Designing an antibody Fv against a bacterial globin

The target is a bacterial globin, a member of a family of helical, heme-binding proteins. The site addressed here combines a hydrophobic patch formed by several helices, a neighboring loop and a border of charged side chains.

Target sequence: MVDLTEEQVYARVGEEGFARLVRAFYAQVPGDDILGPMYPPADLDGAEIRLRDFLVGRFGGPPRYVEQRGHPRLRMRHMPFAIDQRARDRWMVLMENALDEARLPHDVTALMREFLDGVATFMINRT

Starting antibody Fv: VH: QVQLVQSGAEVKKPGASVKVSCKAFGYNLLYLDIHWVRQAPGQGLEWVGWIDSIFRATNYAQKFQGRVTMTRDTSISTAYMELSRLRSDDTAVYYCARFNDDLGGFDIWGQGTMVTVSS VL: DIQMTQSPSSVSASVGDRVTIACRASESIGNFLNWYQQRPGKAPQLLIYAASNLQSGVPSRFSGSGSGTDFTLTINSLQPEDFATYYCQQDDPDPFTFGGGTKLEIK

Here is the predicted structure of the unmutated complex.
């Protein structure tokens, strides 16, 4: 745990590890009473690809997100969505379920959980 | 709220490198989108590039590619811009600025760091 | 790269005047256009973001308009503190680019 850095995660879990995680997360979204309404059904596949590419680049993999979309504009791109504490907490519930389902190494899971929890809070734009 | 404080003026000879620091107060640097902009004496503003800690990525203007490196140390809330193989036309004030990821625009600027390159 | 062209490059005006500064993008940039004020020896300060939105703390005599390729900054009833250089800047796509600036001088 102490030896793993974020830059080393991609080498440990590869494209498939990130794909499993993100697919497990988005599989829950259509049925969720809080998050489901926030995602246009036609864009769910696109949302999955964007989150996967973001995490891949963030954790030491190829920087596909930035190469394709330029400046991230993470909060600006989410401005139309009302992200409050309830939405943030539910996002982490679904993400925790996805982390469990992805069966990644324990040290990777702990490191990713910490990052994802911080980003989820950072994204709150409504009180 | 957020304040950016830059390192002091530098005088360098051609061929040297300079590393300018930009310390953030009042917010976690992990969530700041930091850009560097320079201004030669009597001239306009020129974008150098950005560093984003959430995406762990950088992007540099083409003319600086291969000579500029942007880094950060989140433990001391400090971003850095290093420019190598300095030339006299790199003489400028170098600013760090926060891009507002909610609304747009550079809404917080450092005070600027004068870098003078002369023999 | 998107080229940003400002006009005029300088303008002389008196306190109380109305001044208009134009900015043209070489390609459509939607409303991703910002305006800055820079006083001599100081860092730039954001005035307008997303073409027409006034930054917090900026006096209401400043306004921005336009979309696509043609943008305008308007200053109504100039005050002594408004004599400065003004820059437009686009922020989508990379690389971010600035206009050449417009120096507003007291007549």
């Amino acid at each position: 745990m102490v030896d793993l850095t974020e830059e080393q995660v991609y080498a440990r879990v590869g494209e498939e590890g990130f794909a499993r995680l993100v697919r497990a997360f988005y599989a829950q979204v259509p049925g969720d009473d809080i998050l489901g309404p926030m995602y246009p059904p036609a864009d769910l596949d696109g949302a999955e690809i964007r989150l996967r590419d973001f995490l891949v680049g963030r954790f030491g993999g190829p920087p596909r997100y930035v190469e394709q979309r330029g400046h991230p504009r993470l909060r600006m791109r989410h401005m139309p969505f009302a992200i409050d504490q309830r939405a943030r907490d539910r996002w982490m519930v679904l993400m925790e379920n996805a982390l469990d389902e992805a069966r990644l190494p324990h040290d990777v899971t702990a490191l990713m959980r910490e990052f994802l929890d911080g980003v989820a809070t950072f994204m709150i734009n409504r009180t | 709220q957020v304040q950016l404080v830059q390192s002091g003026a530098e005088v360098k000879k051609p061929g040297a490198s300079v590393k300018v620091s930009c310390k953030a107060f009042g917010y976690n640097l992990l969530y700041l989108d930091i850009h560097w902009v320079r201004q030669a004496p009597g001239q306009g503003l020129e974008w150098v590039g950005w560093i984003d800690s959430i995406f762990r990525a950088t992007n540099y203007a083409q003319k600086f590619q291969g000579r500029v490196t942007m880094t950060r140390d989140t433990s001391i809330s400090t971003a850095y811009m290093e420019l190598s193989r300095l030339r006299s036309d790199d003489t400028a004030v170098y600013y760090c600025a926060r891009f507002n990821d909610d609304l747009g625009g550079f809404d917080i600027w450092g005070q600027g760091t004068m870098v003078t390159v002369s023999s | 790269d998107i080229q940003m062209t400002q006009s005029p490059s300088s303008v002389s005006a008196s306190v109380g005047d109305r001044v208009t500064i134009a900015c043209r993008a070489s390609e459509s940039i939607g409303n991703f256009l910002n305006w800055y004020q820079q006083r001599p020896g100081k860092a730039p300060q954001l005035l307008i973001y997303a073409a027409s939105n006034l930054q917090s703390g900026v006096p209401s005599r400043f306004s921005g308009s336009g979309s696509g390729t043609d943008f305008t900054l308007t200053i109504n009833s100039l005050q002594p503190e408004d004599f400065a250089t003004y820059y437009c800047q686009q922020d989508d796509p990379d690389p971010f680019t600035f206009g050449g600036g417009t120096k507003l001088e007291i007549k």

Antibody residues carry the prefix H: for the heavy chain or L: for the light chain, and target residues have no prefix. Numbering is sequential along each chain and follows no antibody scheme. The target's hydrophobic patch includes F54, L74, F115, V119 and F122, the loop runs through H71, P72 and R73, and the charged border includes E6, E7, R58 and R75. All structures and binding effects described here are computed, and only experiments could confirm them. Each mutant is compared with the parent sequence, meaning the best design up to that point.

1. What does H:F99Y do in CDR-H3, where the phenylalanine rests against H71, R73 and M76? Predicted affinity is essentially unchanged, and the parent sequence is kept. The tyrosine retains only the contact with M76, while L:D92 gains a salt bridge to R73. The losses and the gain may offset each other.

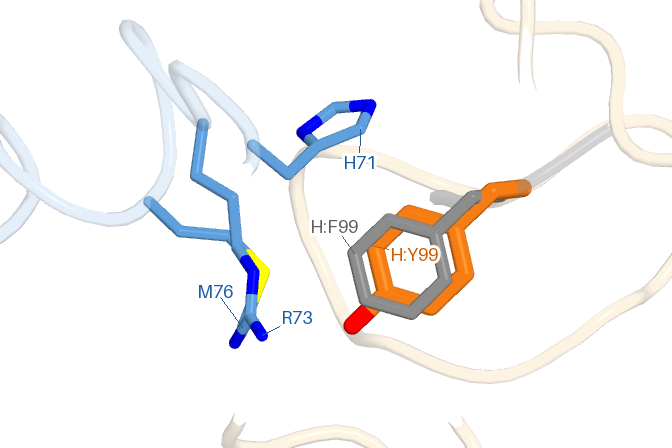
The H:F99Y edit, with the old side chain in gray, the new one in orange and target residues H71, R73 and M76 in blue. The close-ups each come from a single predicted structure, whose polar contacts are dashed; the description keeps to bonds found in a majority of the models.

2. Also in CDR-H3, H:D101 lies against R73 and R75, hydrogen bonds to the backbone of L74 and R75, and pairs its own backbone with that of M76. How does H:D101Q fare? It ranks about level with the parent sequence and is not adopted. Glutamine keeps just the backbone bond to M76, while H:D102 gains contact with M79 and H:F99 loses contact with R73. The negative charge seems dispensable, at least when the replacement is polar.

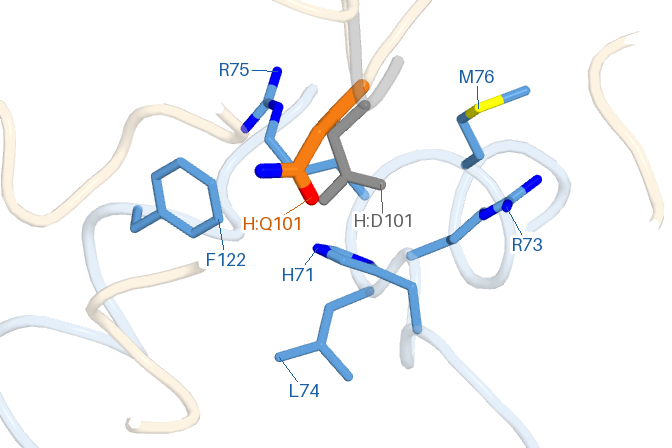
The H:D101Q edit with target residues H71, R73, L74, R75, M76 and F122.

3. In CDR-H2, H:S53 only grazes R58. What follows when H:S53M puts a longer, nonpolar side chain there? Computed binding hardly moves, so serine stays. Methionine is just as marginal a neighbor of R58, which suggests that its extra length finds no useful target surface.

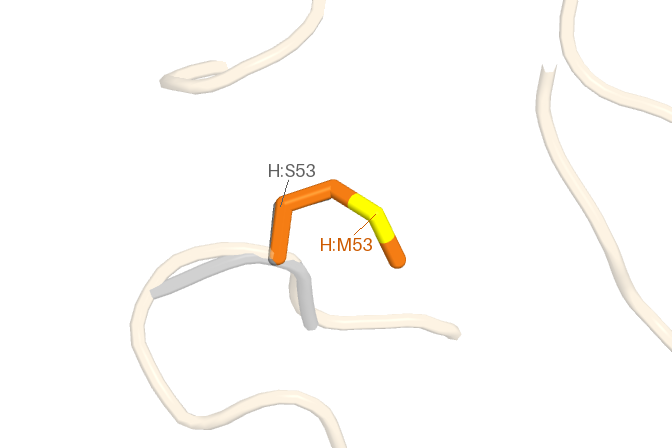
The H:S53M edit, with no target residue near enough to be drawn.

4. What about H:D101M, which replaces the aspartate that sits by R73 and R75 and bonds to the backbone from L74 to M76? This mutant is predicted to bind far more weakly and is discarded. Its complex cannot be modelled reliably, so there are no new contacts to read. Since glutamine is tolerated, a plausible explanation is that a nonpolar side chain is a poor match for backbone amides flanked by arginines.

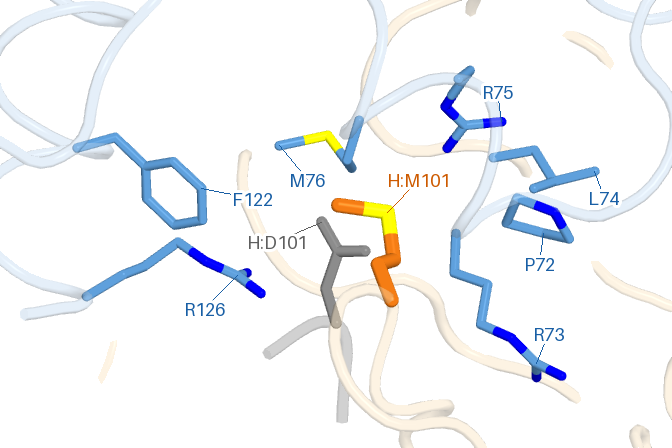
The H:D101M edit among target residues including R73, L74, R75, M76 and F122.

5. H:H35 in CDR-H1 makes only glancing contact with the target's H71. What is the effect of removing its side chain with H:H35G? The edit is computed to be roughly neutral, and histidine is retained. Glycine has no consistent contact with the target, so the histidine apparently contributes little in this parent sequence.

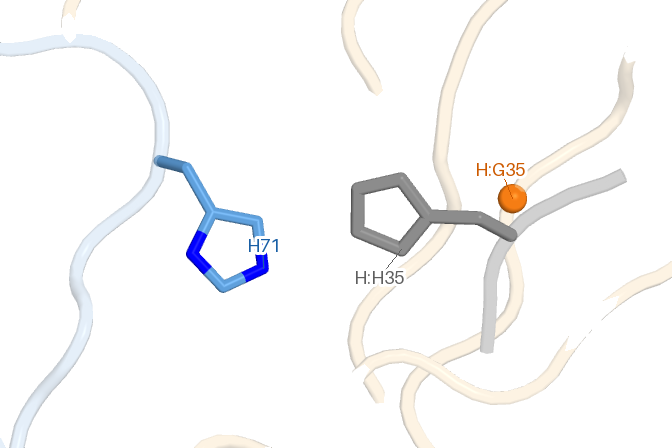
The H:H35G edit with target residue H71.

6. The ring of H:F55 in CDR-H2 nestles among the target's F54, Y65, P72 and L74. How does the hydroxyl added by H:F55Y affect the prediction? The mutant ranks about the same, leaving the parent sequence in place. Tyrosine still meets F54, Y65 and P72 but trades L74 for V66. Either aromatic ring seems able to cover this surface.

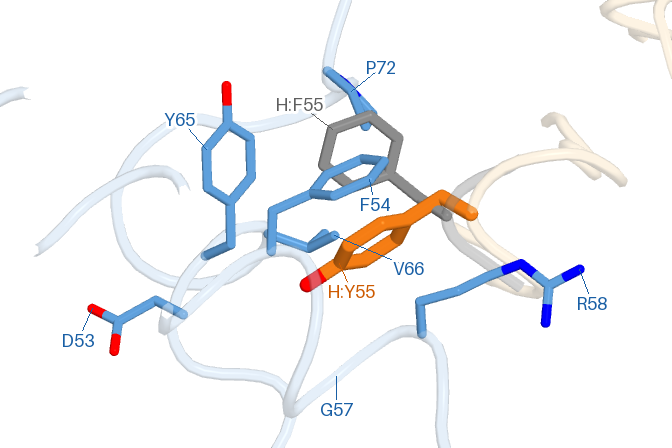
The H:F55Y edit with nearby target residues including F54, Y65, V66 and P72.

7. Next along CDR-H2, H:R56 forms salt bridges with E6 and E7. It also lies against R58, despite their like charges, and hydrogen bonds to that residue's backbone. What happens with H:R56W? Predicted affinity decreases sharply, and arginine stays. No dependable binding arrangement emerges for the mutant, so the reason must be inferred from the parent sequence. Tryptophan cannot supply the positive charge that pairs with the glutamates, and its rigid bulk may fit poorly at this polar edge.

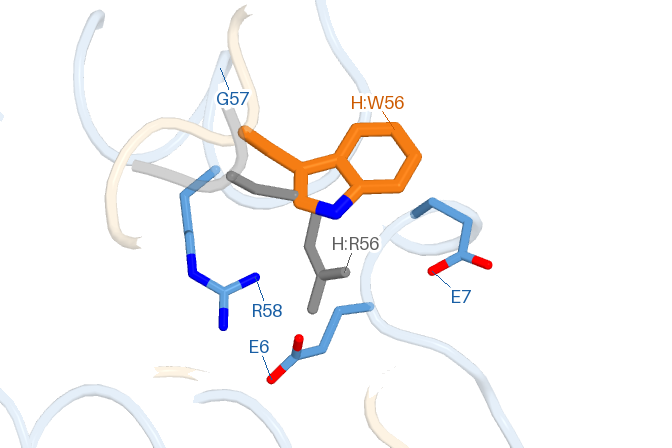
The H:R56W edit with target residues E6, E7, G57 and R58.

8. H:D52, also in CDR-H2, just brushes P72. Where does H:D52Y rank? It ranks far higher and becomes the parent sequence. The tyrosine lies against H71 and P72, and nearby H:I54 gains contact with V119. Aromatic rings pack well against proline and histidine, so the gain probably comes from exchanging a little-used charge for a broad surface that fits the target's loop.

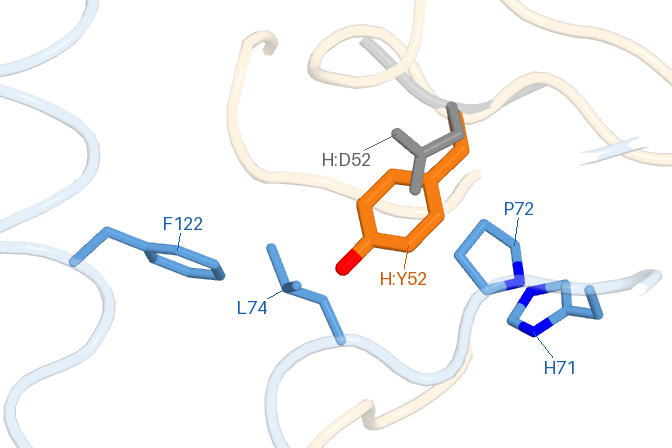
The H:D52Y edit with target residues H71, P72, L74 and F122.

9. At the start of CDR-H2, H:W50 spans V66, H71 and P72. What comes of changing it to a small polar residue with H:W50S? Computed binding goes down steeply, and the edit is dropped. Serine makes no lasting contact with the target. Although L:D94 gains a hydrogen bond to the backbone of H71, H:F99 loses M76 and L:D92 loses R73. The tryptophan likely provides packing of its own and also helps seat the neighboring antibody loops.

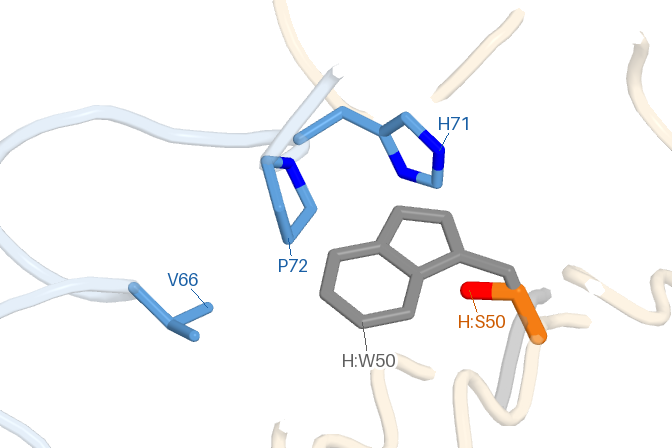
The H:W50S edit with target residues V66, H71 and P72.

10. In the parent sequence, H:L30 of CDR-H1 touches F115. How does the design respond to the charge introduced by H:L30E? There is no clear change in predicted affinity, so leucine remains. Glutamate gives up F115 and forms a salt bridge with R58. Charged groups must shed water to pair, which may explain why the new interaction does no more than replace the old one.

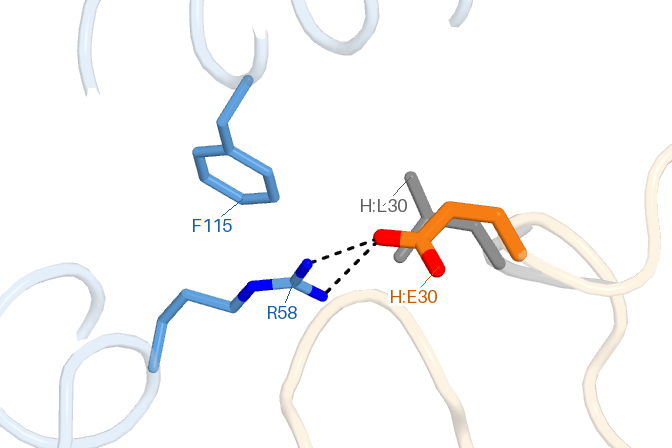
The H:L30E edit with target residues R58 and F115.

11. H:I54 reaches from CDR-H2 into the hydrophobic patch, meeting the target's F54, F115, V119 and F122. What does shortening it by one carbon with H:I54V do? Computed binding holds about steady, and the parent sequence is unchanged. Valine touches only F115, while H:R56 no longer packs against E7, nor H:F99 against H71. The contacts do not explain why these losses cost so little.

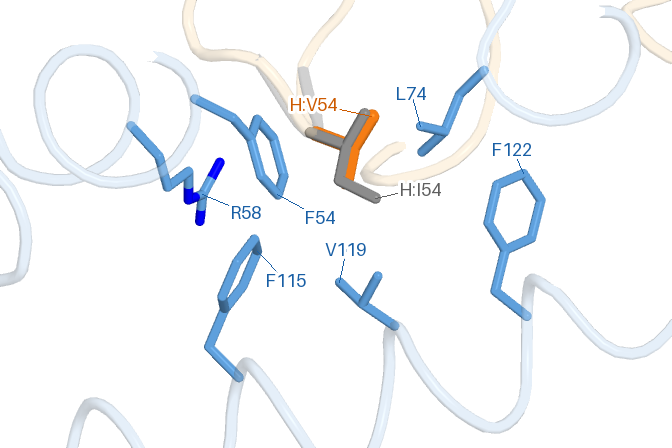
The H:I54V edit with target residues F54, R58, L74, F115, V119 and F122.

12. What does H:I54L do, moving the branch point of that same side chain among F54, F115, V119 and F122? The mutant is predicted to bind more tightly and is carried forward as the parent sequence. Leucine keeps the contacts with the phenylalanines and loses V119. Its backbone also hydrogen bonds to R58, as the isoleucine's did in the starting design. Branching farther from the main chain may let it fill the patch while the backbone settles against R58.

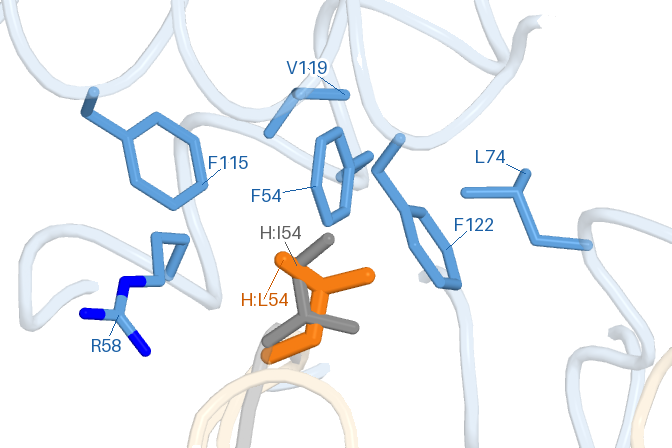
The H:I54L edit with target residues F54, R58, L74, F115, V119 and F122.

13. H:G104 in CDR-H3 is only just within reach of M76. What results from giving it a small side chain with H:G104S? The ranking is much the same, and glycine is kept. Serine skims R73, L:F32 takes over the M76 contact from H:F99, and L:D92 stops packing against R73. H:D101 now bonds to the backbone of M76 through its side chain instead of its main chain. This looks like a reshuffling of contacts with no net benefit.

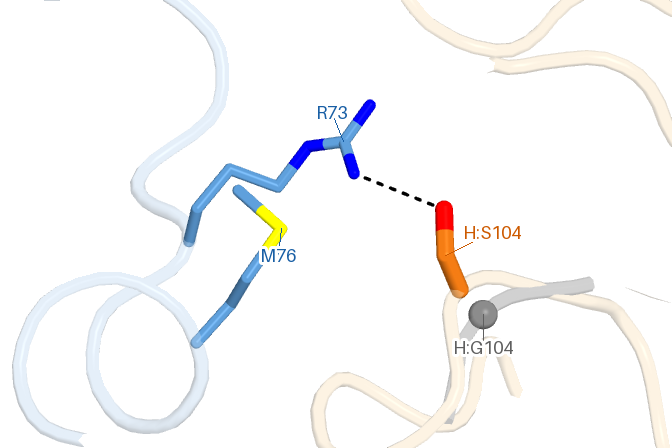
The H:G104S edit with target residues R73 and M76.

14. H:D101 still lies beside R73 and R75 and bonds to the backbone from L74 to M76. How does H:D101I compare? It is computed to be unfavorable, and aspartate stays. Isoleucine preserves the backbone bond to M76 and reaches F122, but loses the side-chain hydrogen bonds and the arginine contacts. Glutamine loses those too without a clear penalty, so the likelier problem, as with methionine, is a nonpolar group in polar surroundings.

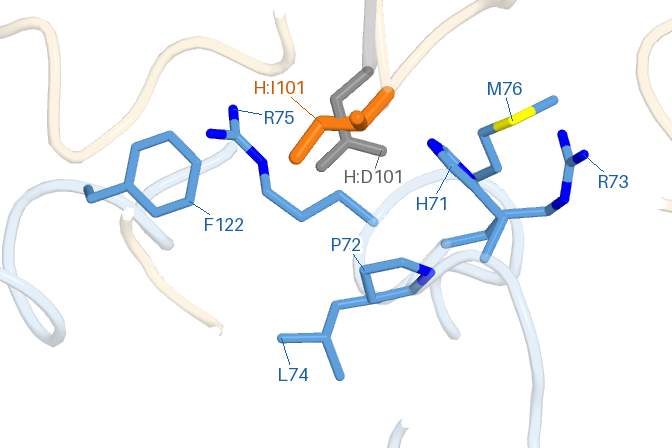
The H:D101I edit among target residues including R73, L74, R75, M76 and F122.

15. In CDR-H1, H:D33 both touches and hydrogen bonds to the target's H71. What is the result of H:D33I? Predicted affinity increases, and the edit joins the parent sequence. Isoleucine packs against H71, and H:H35 now supplies a hydrogen bond to it. The target histidine thus keeps a polar partner while gaining a nonpolar neighbor, which probably avoids the cost of burying an aspartate.

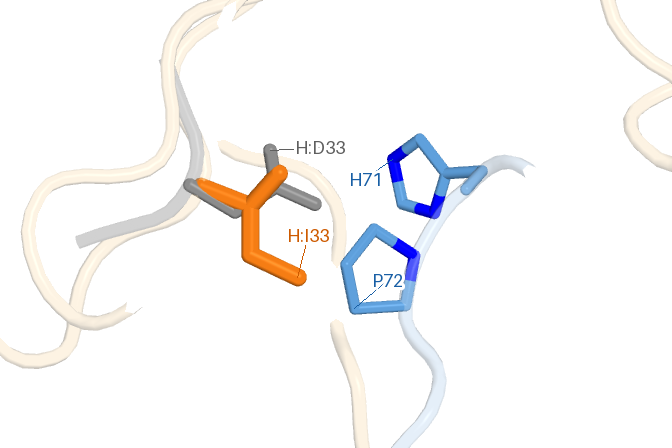
The H:D33I edit with target residues H71 and P72.

The best design overall carries H:D33I, H:D52Y and H:I54L, and it is predicted to bind far more tightly than the starting antibody.

Final sequence: VH: QVQLVQSGAEVKKPGASVKVSCKAFGYNLLYLIIHWVRQAPGQGLEWVGWIYSLFRATNYAQKFQGRVTMTRDTSISTAYMELSRLRSDDTAVYYCARFNDDLGGFDIWGQGTMVTVSS VL: DIQMTQSPSSVSASVGDRVTIACRASESIGNFLNWYQQRPGKAPQLLIYAASNLQSGVPSRFSGSGSGTDFTLTINSLQPEDFATYYCQQDDPDPFTFGGGTKLEIK

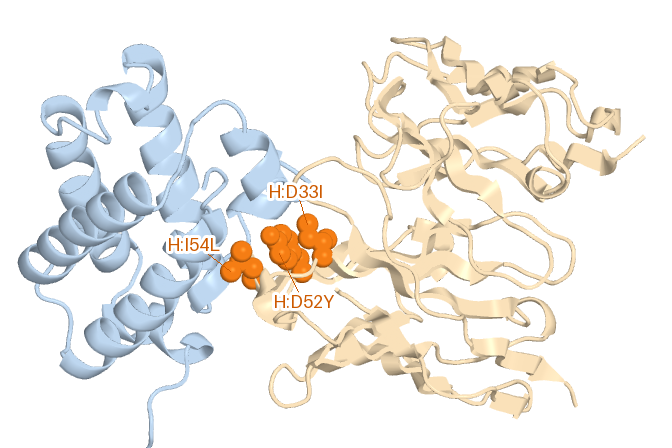
The whole final complex, with the target in pale blue, the antibody in pale orange and the side chains changed by H:D33I, H:D52Y and H:I54L as orange spheres.

Against this globin, the predictions favor an interface built around CDR-H2. Large aromatic residues at H:50 and H:52 cover the loop around H71 and P72, leucine at H:54 fits the phenylalanine-rich patch, and either phenylalanine or tyrosine serves at H:55. Beside H71, they favor isoleucine over aspartate at H:33, with H:H35 available for hydrogen bonding. That histidine appears dispensable next to H:D33, but its removal is untested next to H:I33.

Around this core, the predictions favor polar side chains: arginine at H:56 facing E6 and E7, and aspartate or glutamine at H:101 by the stretch from R73 to M76. H:D102 and L:D91 form modelled salt bridges with R75 and R73 respectively, though no edit tests their importance. The edits tried at H:30, H:53, H:99 and H:104 make little difference. The changes to avoid, by these predictions, are shrinking H:W50 to a small polar residue, exchanging H:R56 for a bulky neutral ring, and placing a hydrophobic side chain at H:101.